The starting design is a helical minibinder directed at a DUF995 domain-containing protein from Alphaproteobacteria.

Target sequence: MISALAIALALAVQTPTAADLAPVFGNTLLSTYPDGRTAKAWLTPDGRFTGQGRQGVRNGGTWRVRDGKLCFSLRRPIIVPGAYCTPIVRGGIGTRWTATAFTGETITVELVAGR

Starting design: MSEKVKKQYEELERILKEGDSGKLMSLFLDVGAELVRMEEELRRNAGSESEEIREIRKLYKETKELYDVLYEFVKRRAEQQ

Structure prediction before any mutation:
Amino acid sequence: MISALAIALALAVQTPTAADLAPVFGNTLLSTYPDGRTAKAWLTPDGRFTGQGRQGVRNGGTWRVRDGKLCFSLRRPIIVPGAYCTPIVRGGIGTRWTATAFTGETITVELVAGR
Amino acid sequence: MSEKVKKQYEELERILKEGDSGKLMSLFLDVGAELVRMEEELRRNAGSESEEIREIRKLYKETKELYDVLYEFVKRRAEQQ
Repeated sequence: MISALAIALALAVQTPTAADLAPVFGNTLLSTYPDGRTAKAWLTPDGRFTGQGRQGVRNGGTWRVRDGKLCFSLRRPIIVPGAYCTPIVRGGIGTRWTATAFTGETITVELVAGR
Repeated sequence: MSEKVKKQYEELERILKEGDSGKLMSLFLDVGAELVRMEEELRRNAGSESEEIREIRKLYKETKELYDVLYEFVKRRAEQQ
């Protein structure tokens, strides 16, 4: 017989899916770089995003969930080869986590209310 | 070649020697952002023959060449993933 504790632990390790991104839509993923500069991303359910890079340049492209991670492909204004992926952390507004930026730098990401 | 772009090529040489893909991506993104800004400036001043705009045109061409080199290195790294 599987104990309630074993069931709870199994549920806690479930791979994130695109459904876990629902709180992101309509809100902002705010990334803070080690030097204090910030970047922003705005995702829509159709797999597209717009954003603003740490140099202030507006950008955009596509996103998808792959292997439990949120992965971006930058398409505008320049195309960046490859896909760049960050963890999906379950939670609502104010959830913060660390990720690896396109540059390999460790950044802090926060889900912030609004655009 | 402008001194700014010479220093950027020197930085690229160091990055390639060290094999630091994060610094490669950072340089690529920075150079790309510079091109976007120069493209906007040149568009706003289409037809100008001022010395300032001629200098920006020269810098743009040199930076575009560097950008194309960086793009190929970034692309090759992405293909290895």

The binder's second and third helices lie against a surface made mostly of loops. From helix 2, Met25, Phe28, Leu29 and Val36 cover a nonpolar stretch comprising the target's Pro77, Ile78, Val80, Pro81, Phe102 and Thr103. Beside it, Ser26 hydrogen-bonds to target Arg54, Asp30 to target Gln55, and Arg37 to the backbone of that glutamine. From helix 3, Tyr67 meets target Ile78, while Tyr71, Val74, Lys75 and Ala78 surround target Pro81.

All structures and binding outcomes here are computed, and none has been tested by experiment. Each mutant carries one replacement in the binder and is compared with the template, the best design up to that point.

## Mutant 1: Y67H

Tyr67, on helix 3, rests against the target's Ile78. Y67H makes for a better predicted binder and becomes the template.

The smaller histidine ring keeps that contact. Target Ile78 also gains the binder's Val36 as a partner and loses Phe28, so the benefit may come from the neighboring side chains settling differently around it.

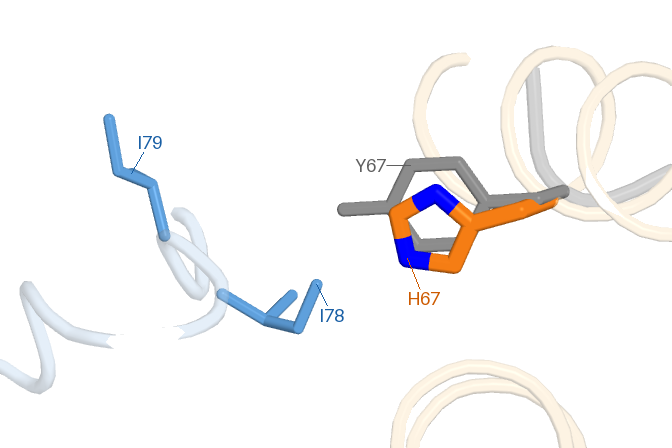
Y67H beside target Ile78 and Ile79, with the old side chain in gray, the new one in orange and target residues in blue. Throughout, dashed lines are the polar contacts of just the one model drawn; the text follows the consensus of the predictions, so the two can differ.

## Mutant 2: V36A

Val36, on helix 2, now contacts the target's Val57, Pro77 and Ile78. What V36A does to predicted binding, relative to the template, is reduce it sharply.

Alanine reaches only Pro77. The binder's Phe28 and Arg37 pick up Ile78 and Val57, and Asp30 forms a salt bridge with target Arg54, but these do not compensate. Valine's branched side chain probably fills a nonpolar space that a lone methyl group cannot.

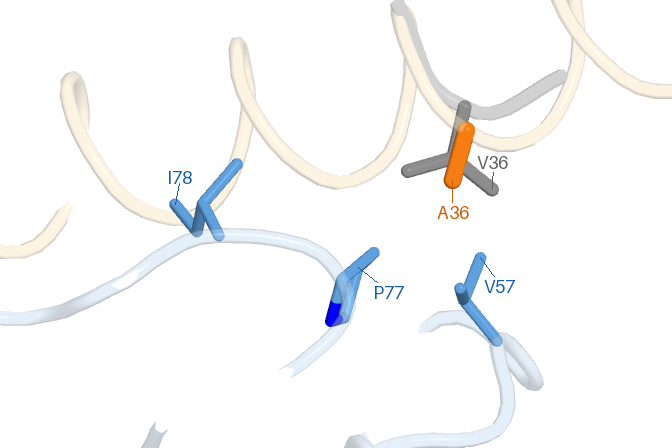
V36A with target Val57, Pro77 and Ile78.

## Mutant 3: L29I

In the template, Leu29 on helix 2 only grazes the target's Gln55, Val80, Phe102 and Thr103. L29I appears to impair modelled binding.

Isoleucine presses against Phe102, and the salt bridge from Asp30 to target Arg54 appears again, so the contacts offer no clear explanation. Branching close to the backbone may suit this space, or the helix, less well than leucine's shape.

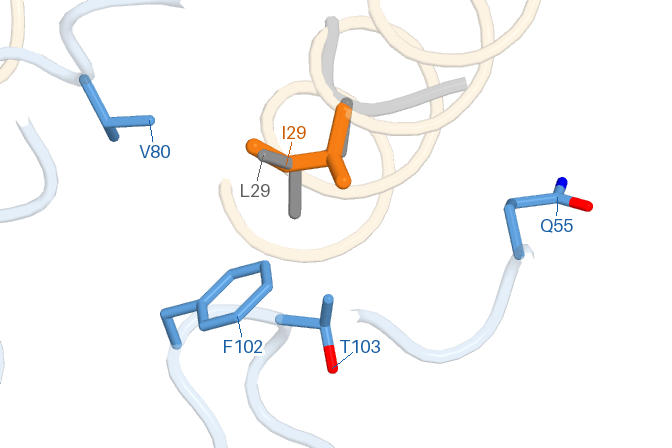
L29I with target Gln55, Val80, Phe102 and Thr103.

## Mutant 4: R37I

The binder's Arg37, on helix 2, lightly touches target Gln55 and Val57 in the template. With R37I, the binder is expected to hold the target about as avidly as before, and the template stays.

Isoleucine leans on Val57, while Asp30 forms salt bridges with the target's Arg54 and the target's own Arg37. Evidently, new contacts need not add up to a net gain.

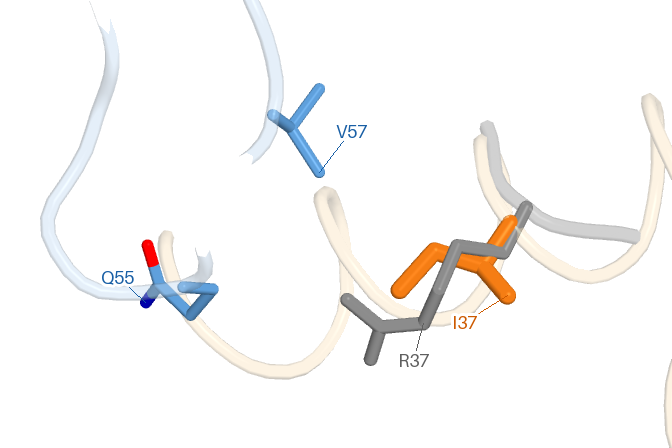
R37I with target Gln55 and Val57.

## Mutant 5: D30S

Asp30, on helix 2, hydrogen-bonds to the target's Gln55. D30S makes for a worse predicted binder.

The shorter, uncharged serine hardly reaches Gln55, and the bond between the binder's Ser26 and target Arg54 goes too. Aspartate's reach and charge probably help hold this polar patch together.

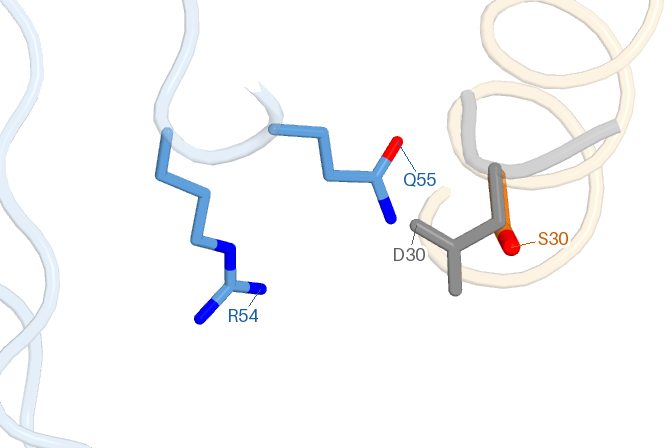
D30S with target Arg54 and Gln55.

## Mutant 6: L29K

This replacement returns to Leu29 and its light contacts with target Gln55, Val80, Phe102 and Thr103. The computed effect of L29K is a large drop in binding.

The mutant cannot be placed on the target with confidence, so its contacts are unknown. Burying a charge near Val80 and Phe102 would plausibly be costly. Together with L29I, this suggests that both nonpolar character and shape matter here.

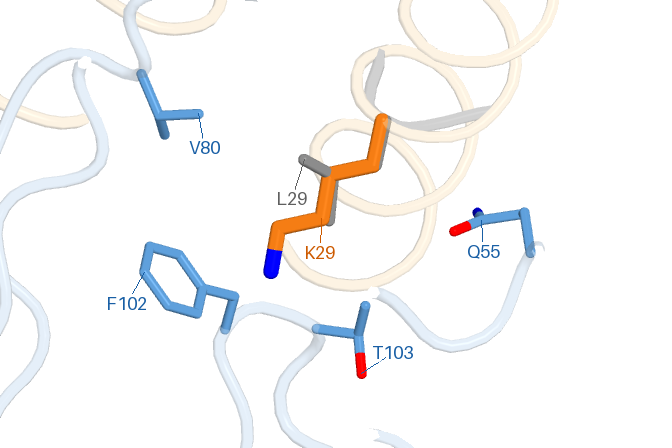
L29K, laid onto the template's pose, with target Gln55, Val80, Phe102 and Thr103.

## Mutant 7: F28M

Phe28, on helix 2, lies against the target's Val80 and Pro81. F28M appears to impair predicted binding severely.

Methionine keeps Val80 but loses Pro81, and the binder's Val36 parts from target Ile78. A flexible chain seems a poor substitute for a broad, rigid ring that spans both residues.

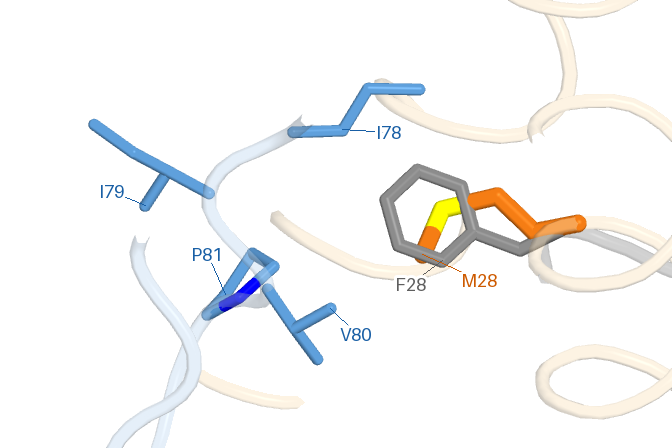
F28M with target Ile78, Ile79, Val80 and Pro81.

## Mutant 8: A33G

Ala33, on helix 2, sets its methyl group against the target's Gln55. With A33G, the binder is expected to bind far less avidly.

Glycine only skims Gln55 and Val57, although Phe28 regains target Ile78. Removing the methyl probably costs a close fit, and glycine also tends to destabilize helices.

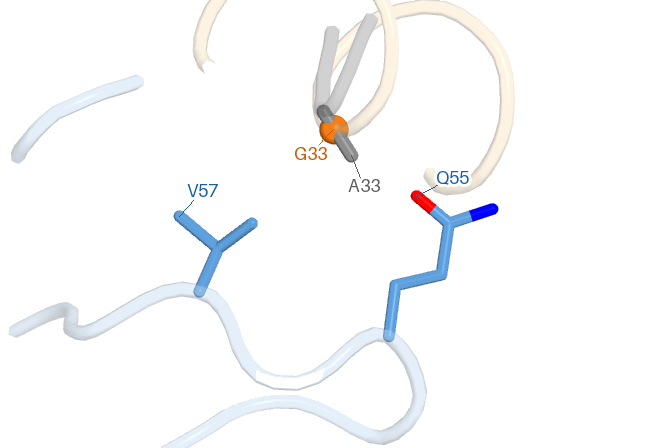
A33G with target Gln55 and Val57.

## Mutant 9: A78V

Ala78, near the end of helix 3, touches the target's Pro81. A78V makes for a better predicted binder and joins Y67H in the template.

Valine keeps Pro81 and extends to Gly82, while the binder's Arg37 settles against target Val57. Because glycine has no side chain, the loop likely leaves room here for a little more nonpolar bulk.

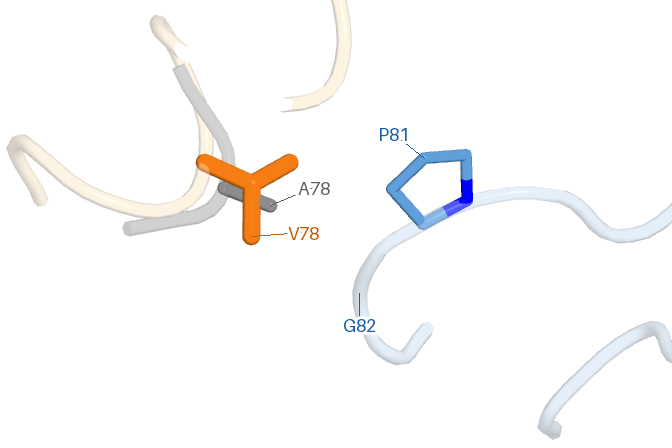
A78V with target Pro81 and Gly82.

## Mutant 10: L35M

Leu35, on helix 2, has no consistent contact with the target. Relative to the template, L35M improves computed binding, and it is carried forward with Y67H and A78V.

Methionine just reaches target Ile78, while the binder's Val36 loses its contact with that residue. This exchange does little to explain the gain, though the longer, flexible chain may fit the edge of the interface more comfortably.

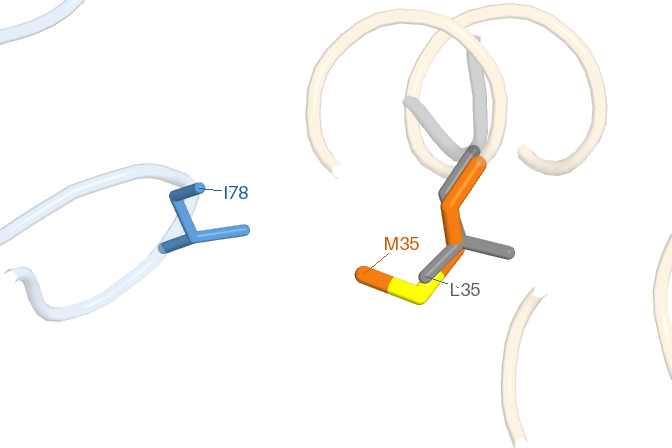
L35M with target Ile78.

## Mutant 11: Y71I

Tyr71, on helix 3, lies against the target's Pro81. Y71I appears to weaken modelled binding greatly.

Isoleucine only brushes Ile79 and Pro81, and the binder's Met25 loses target Val80. Aromatic rings stack well against proline, which probably explains why nonpolar character alone is not enough.

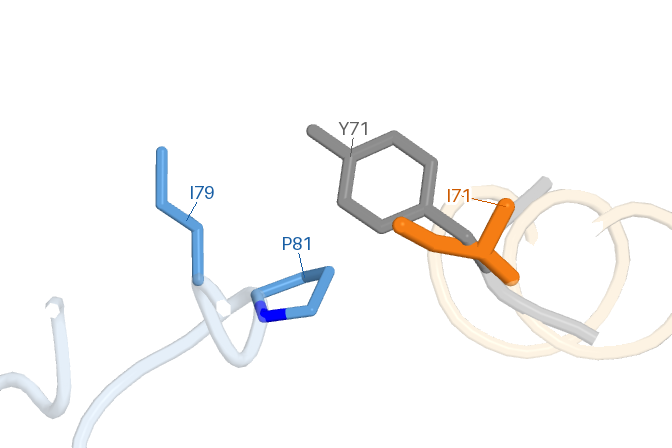
Y71I with target Ile79 and Pro81.

## Mutant 12: L42I

Leu42, farther along helix 2, makes no lasting contact with the target. With L42I, the binder is predicted to bind much as before, and the template is kept.

Isoleucine stays clear of the target too. A conservative replacement away from the interface presumably has little to disturb.

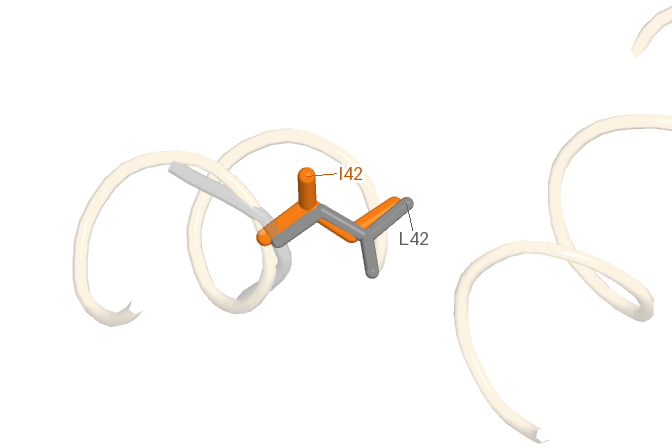
L42I, with no target residue close enough to be drawn.

## Mutant 13: S26D

Ser26, on helix 2, hydrogen-bonds to the target's Arg54. S26D makes for a worse predicted binder.

Aspartate forms a salt bridge with Arg54 but also sits near the target's negatively charged Glu105. Asp30 loses the bridge it has to Arg54 in the template, and the binder's Arg37 leaves target Val57. The new charge seems to trade one ion pair for another while adding repulsion.

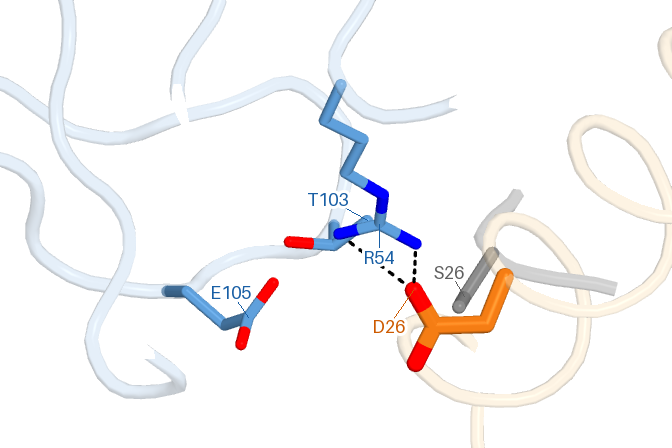
S26D with target Arg54, Thr103 and Glu105.

## Mutant 14: G22L

Gly22, early in helix 2, makes only faint contact with the target's Thr103. What G22L does to computed binding is reduce it drastically.

Leucine meets target Gly104 and Glu105, but the binder's Met25 loses Val80 and its Val78 loses Gly82. The added bulk may act as a wedge, shifting the binder off contacts that matter more.

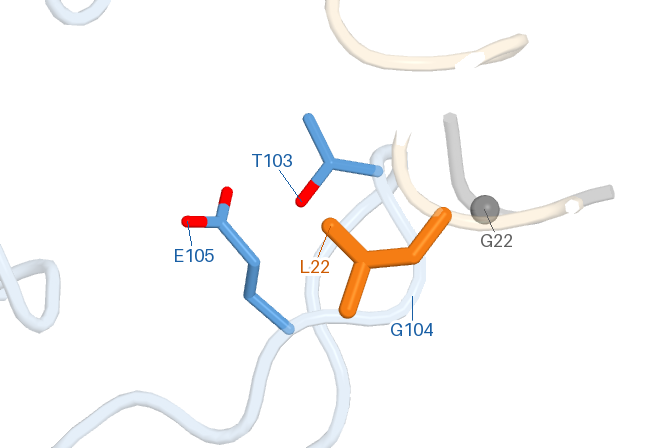
G22L with target Thr103, Gly104 and Glu105.

## Mutant 15: A33F

Here Ala33, which sits against target Gln55, is exchanged for an aromatic residue. A33F appears to impair predicted binding.

Phenylalanine reaches target Val57 and Pro77, but Ser26 and Asp30 lose their bonds to target Arg54, and the binder's Arg37 loses its hydrogen bond to the Gln55 backbone. The ring probably holds this loop away. With glycine also unfavorable, the space looks sized for alanine.

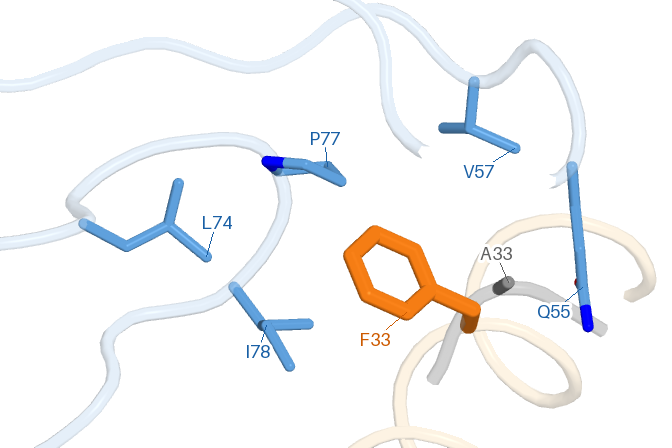
A33F with target Gln55, Val57, Leu74, Pro77 and Ile78.

## Mutant 16: V74W

Val74, on helix 3, is another neighbor of the target's Pro81. With V74W, the binder is expected to bind far less avidly.

Tryptophan keeps that contact and adds a hydrogen bond to the proline's backbone, so the contacts do not account for the loss. Its large ring may crowd an already enclosed site.

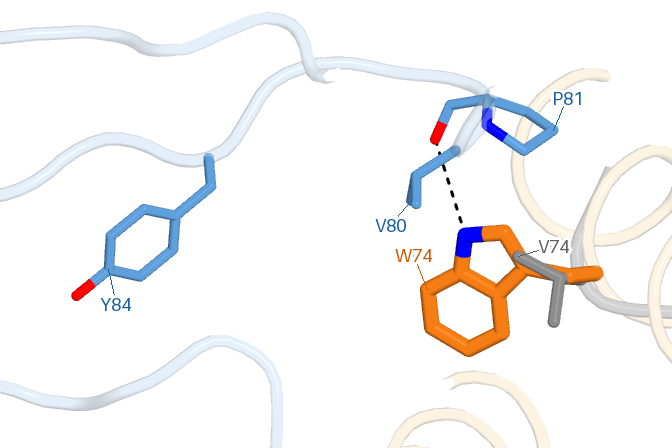
V74W with target Val80, Pro81 and Tyr84.

## Mutant 17: M35R

The template's Met35 just touches the target's Ile78. M35R makes for a worse predicted binder.

Arginine finds no stable partner on the target, although Val36 regains Ile78 and Asp30 pairs with the target's Arg37. Like leucine, it misses methionine's light touch on Ile78, and its charge may be unwelcome beside that nonpolar residue.

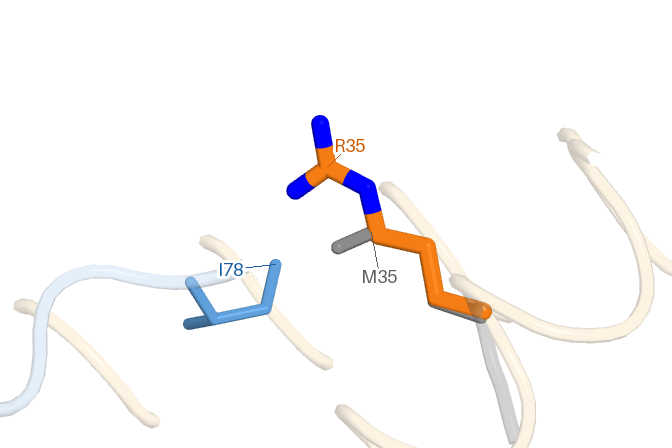
M35R with target Ile78.

## Mutant 18: F28L

This replacement revisits Phe28, which still spans target Val80 and Pro81. Relative to the template, F28L cuts modelled binding steeply.

Leucine makes only glancing contact with Ile78 and Pro81. Since methionine also fares badly, the size and flat face of the ring are the likely requirements.

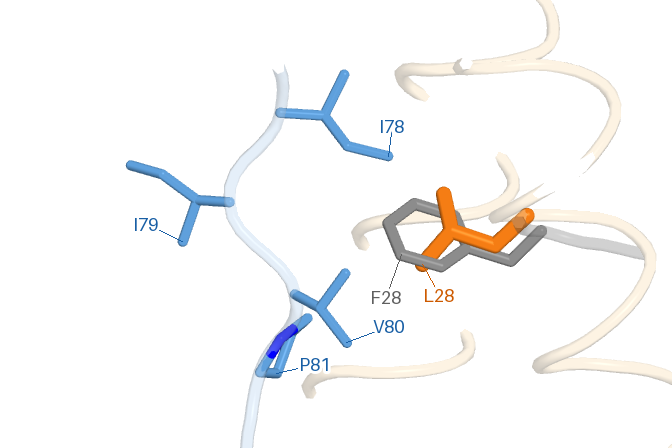
F28L with target Ile78, Ile79, Val80 and Pro81.

## The resulting design

The best design overall is mutant 10, which combines L35M/Y67H/A78V. It is predicted to bind far better than the starting design, and its interface is modelled with confidence.

Final design: MSEKVKKQYEELERILKEGDSGKLMSLFLDVGAEMVRMEEELRRNAGSESEEIREIRKLYKETKELHDVLYEFVKRRVEQQ

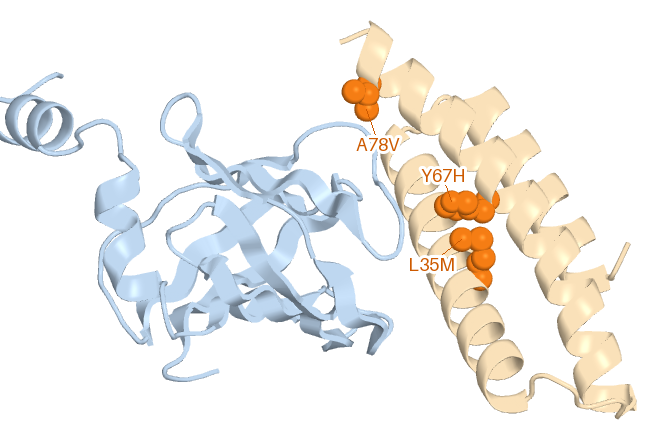
The whole final complex, with the target in pale blue, the binder in pale orange and the side chains that differ from the start as orange spheres.

## What this target wants

The predictions favor a close nonpolar fit along the target's loop from Pro77 to Gly82. On the binder, this means aromatic rings at Phe28 and Tyr71 against the target's Pro81, and valines at positions 36, 74 and 78. Around target Ile78, histidine is preferred to tyrosine at binder position 67, and methionine to leucine or arginine at 35. Leucine is the best residue tried at 29. Met25 and Lys75 also contact the target, but their importance is untested.

At the target's Arg54 and Gln55, the predictions favor neutral Ser26, acidic Asp30 and a small Ala33 between the helix and the loop. Binder positions 37 and 42 tolerate isoleucine without benefit.

They disfavor large side chains at binder positions 22, 33 and 74, positive charge at 29 and 35, and an acid at 26, near target Glu105. Replacing the rings at 28 and 71 with aliphatic chains, or trimming Ala33 or Val36, is especially costly in the models. A new contact is worth judging by what it displaces, since several mutants gain one and still lose predicted affinity.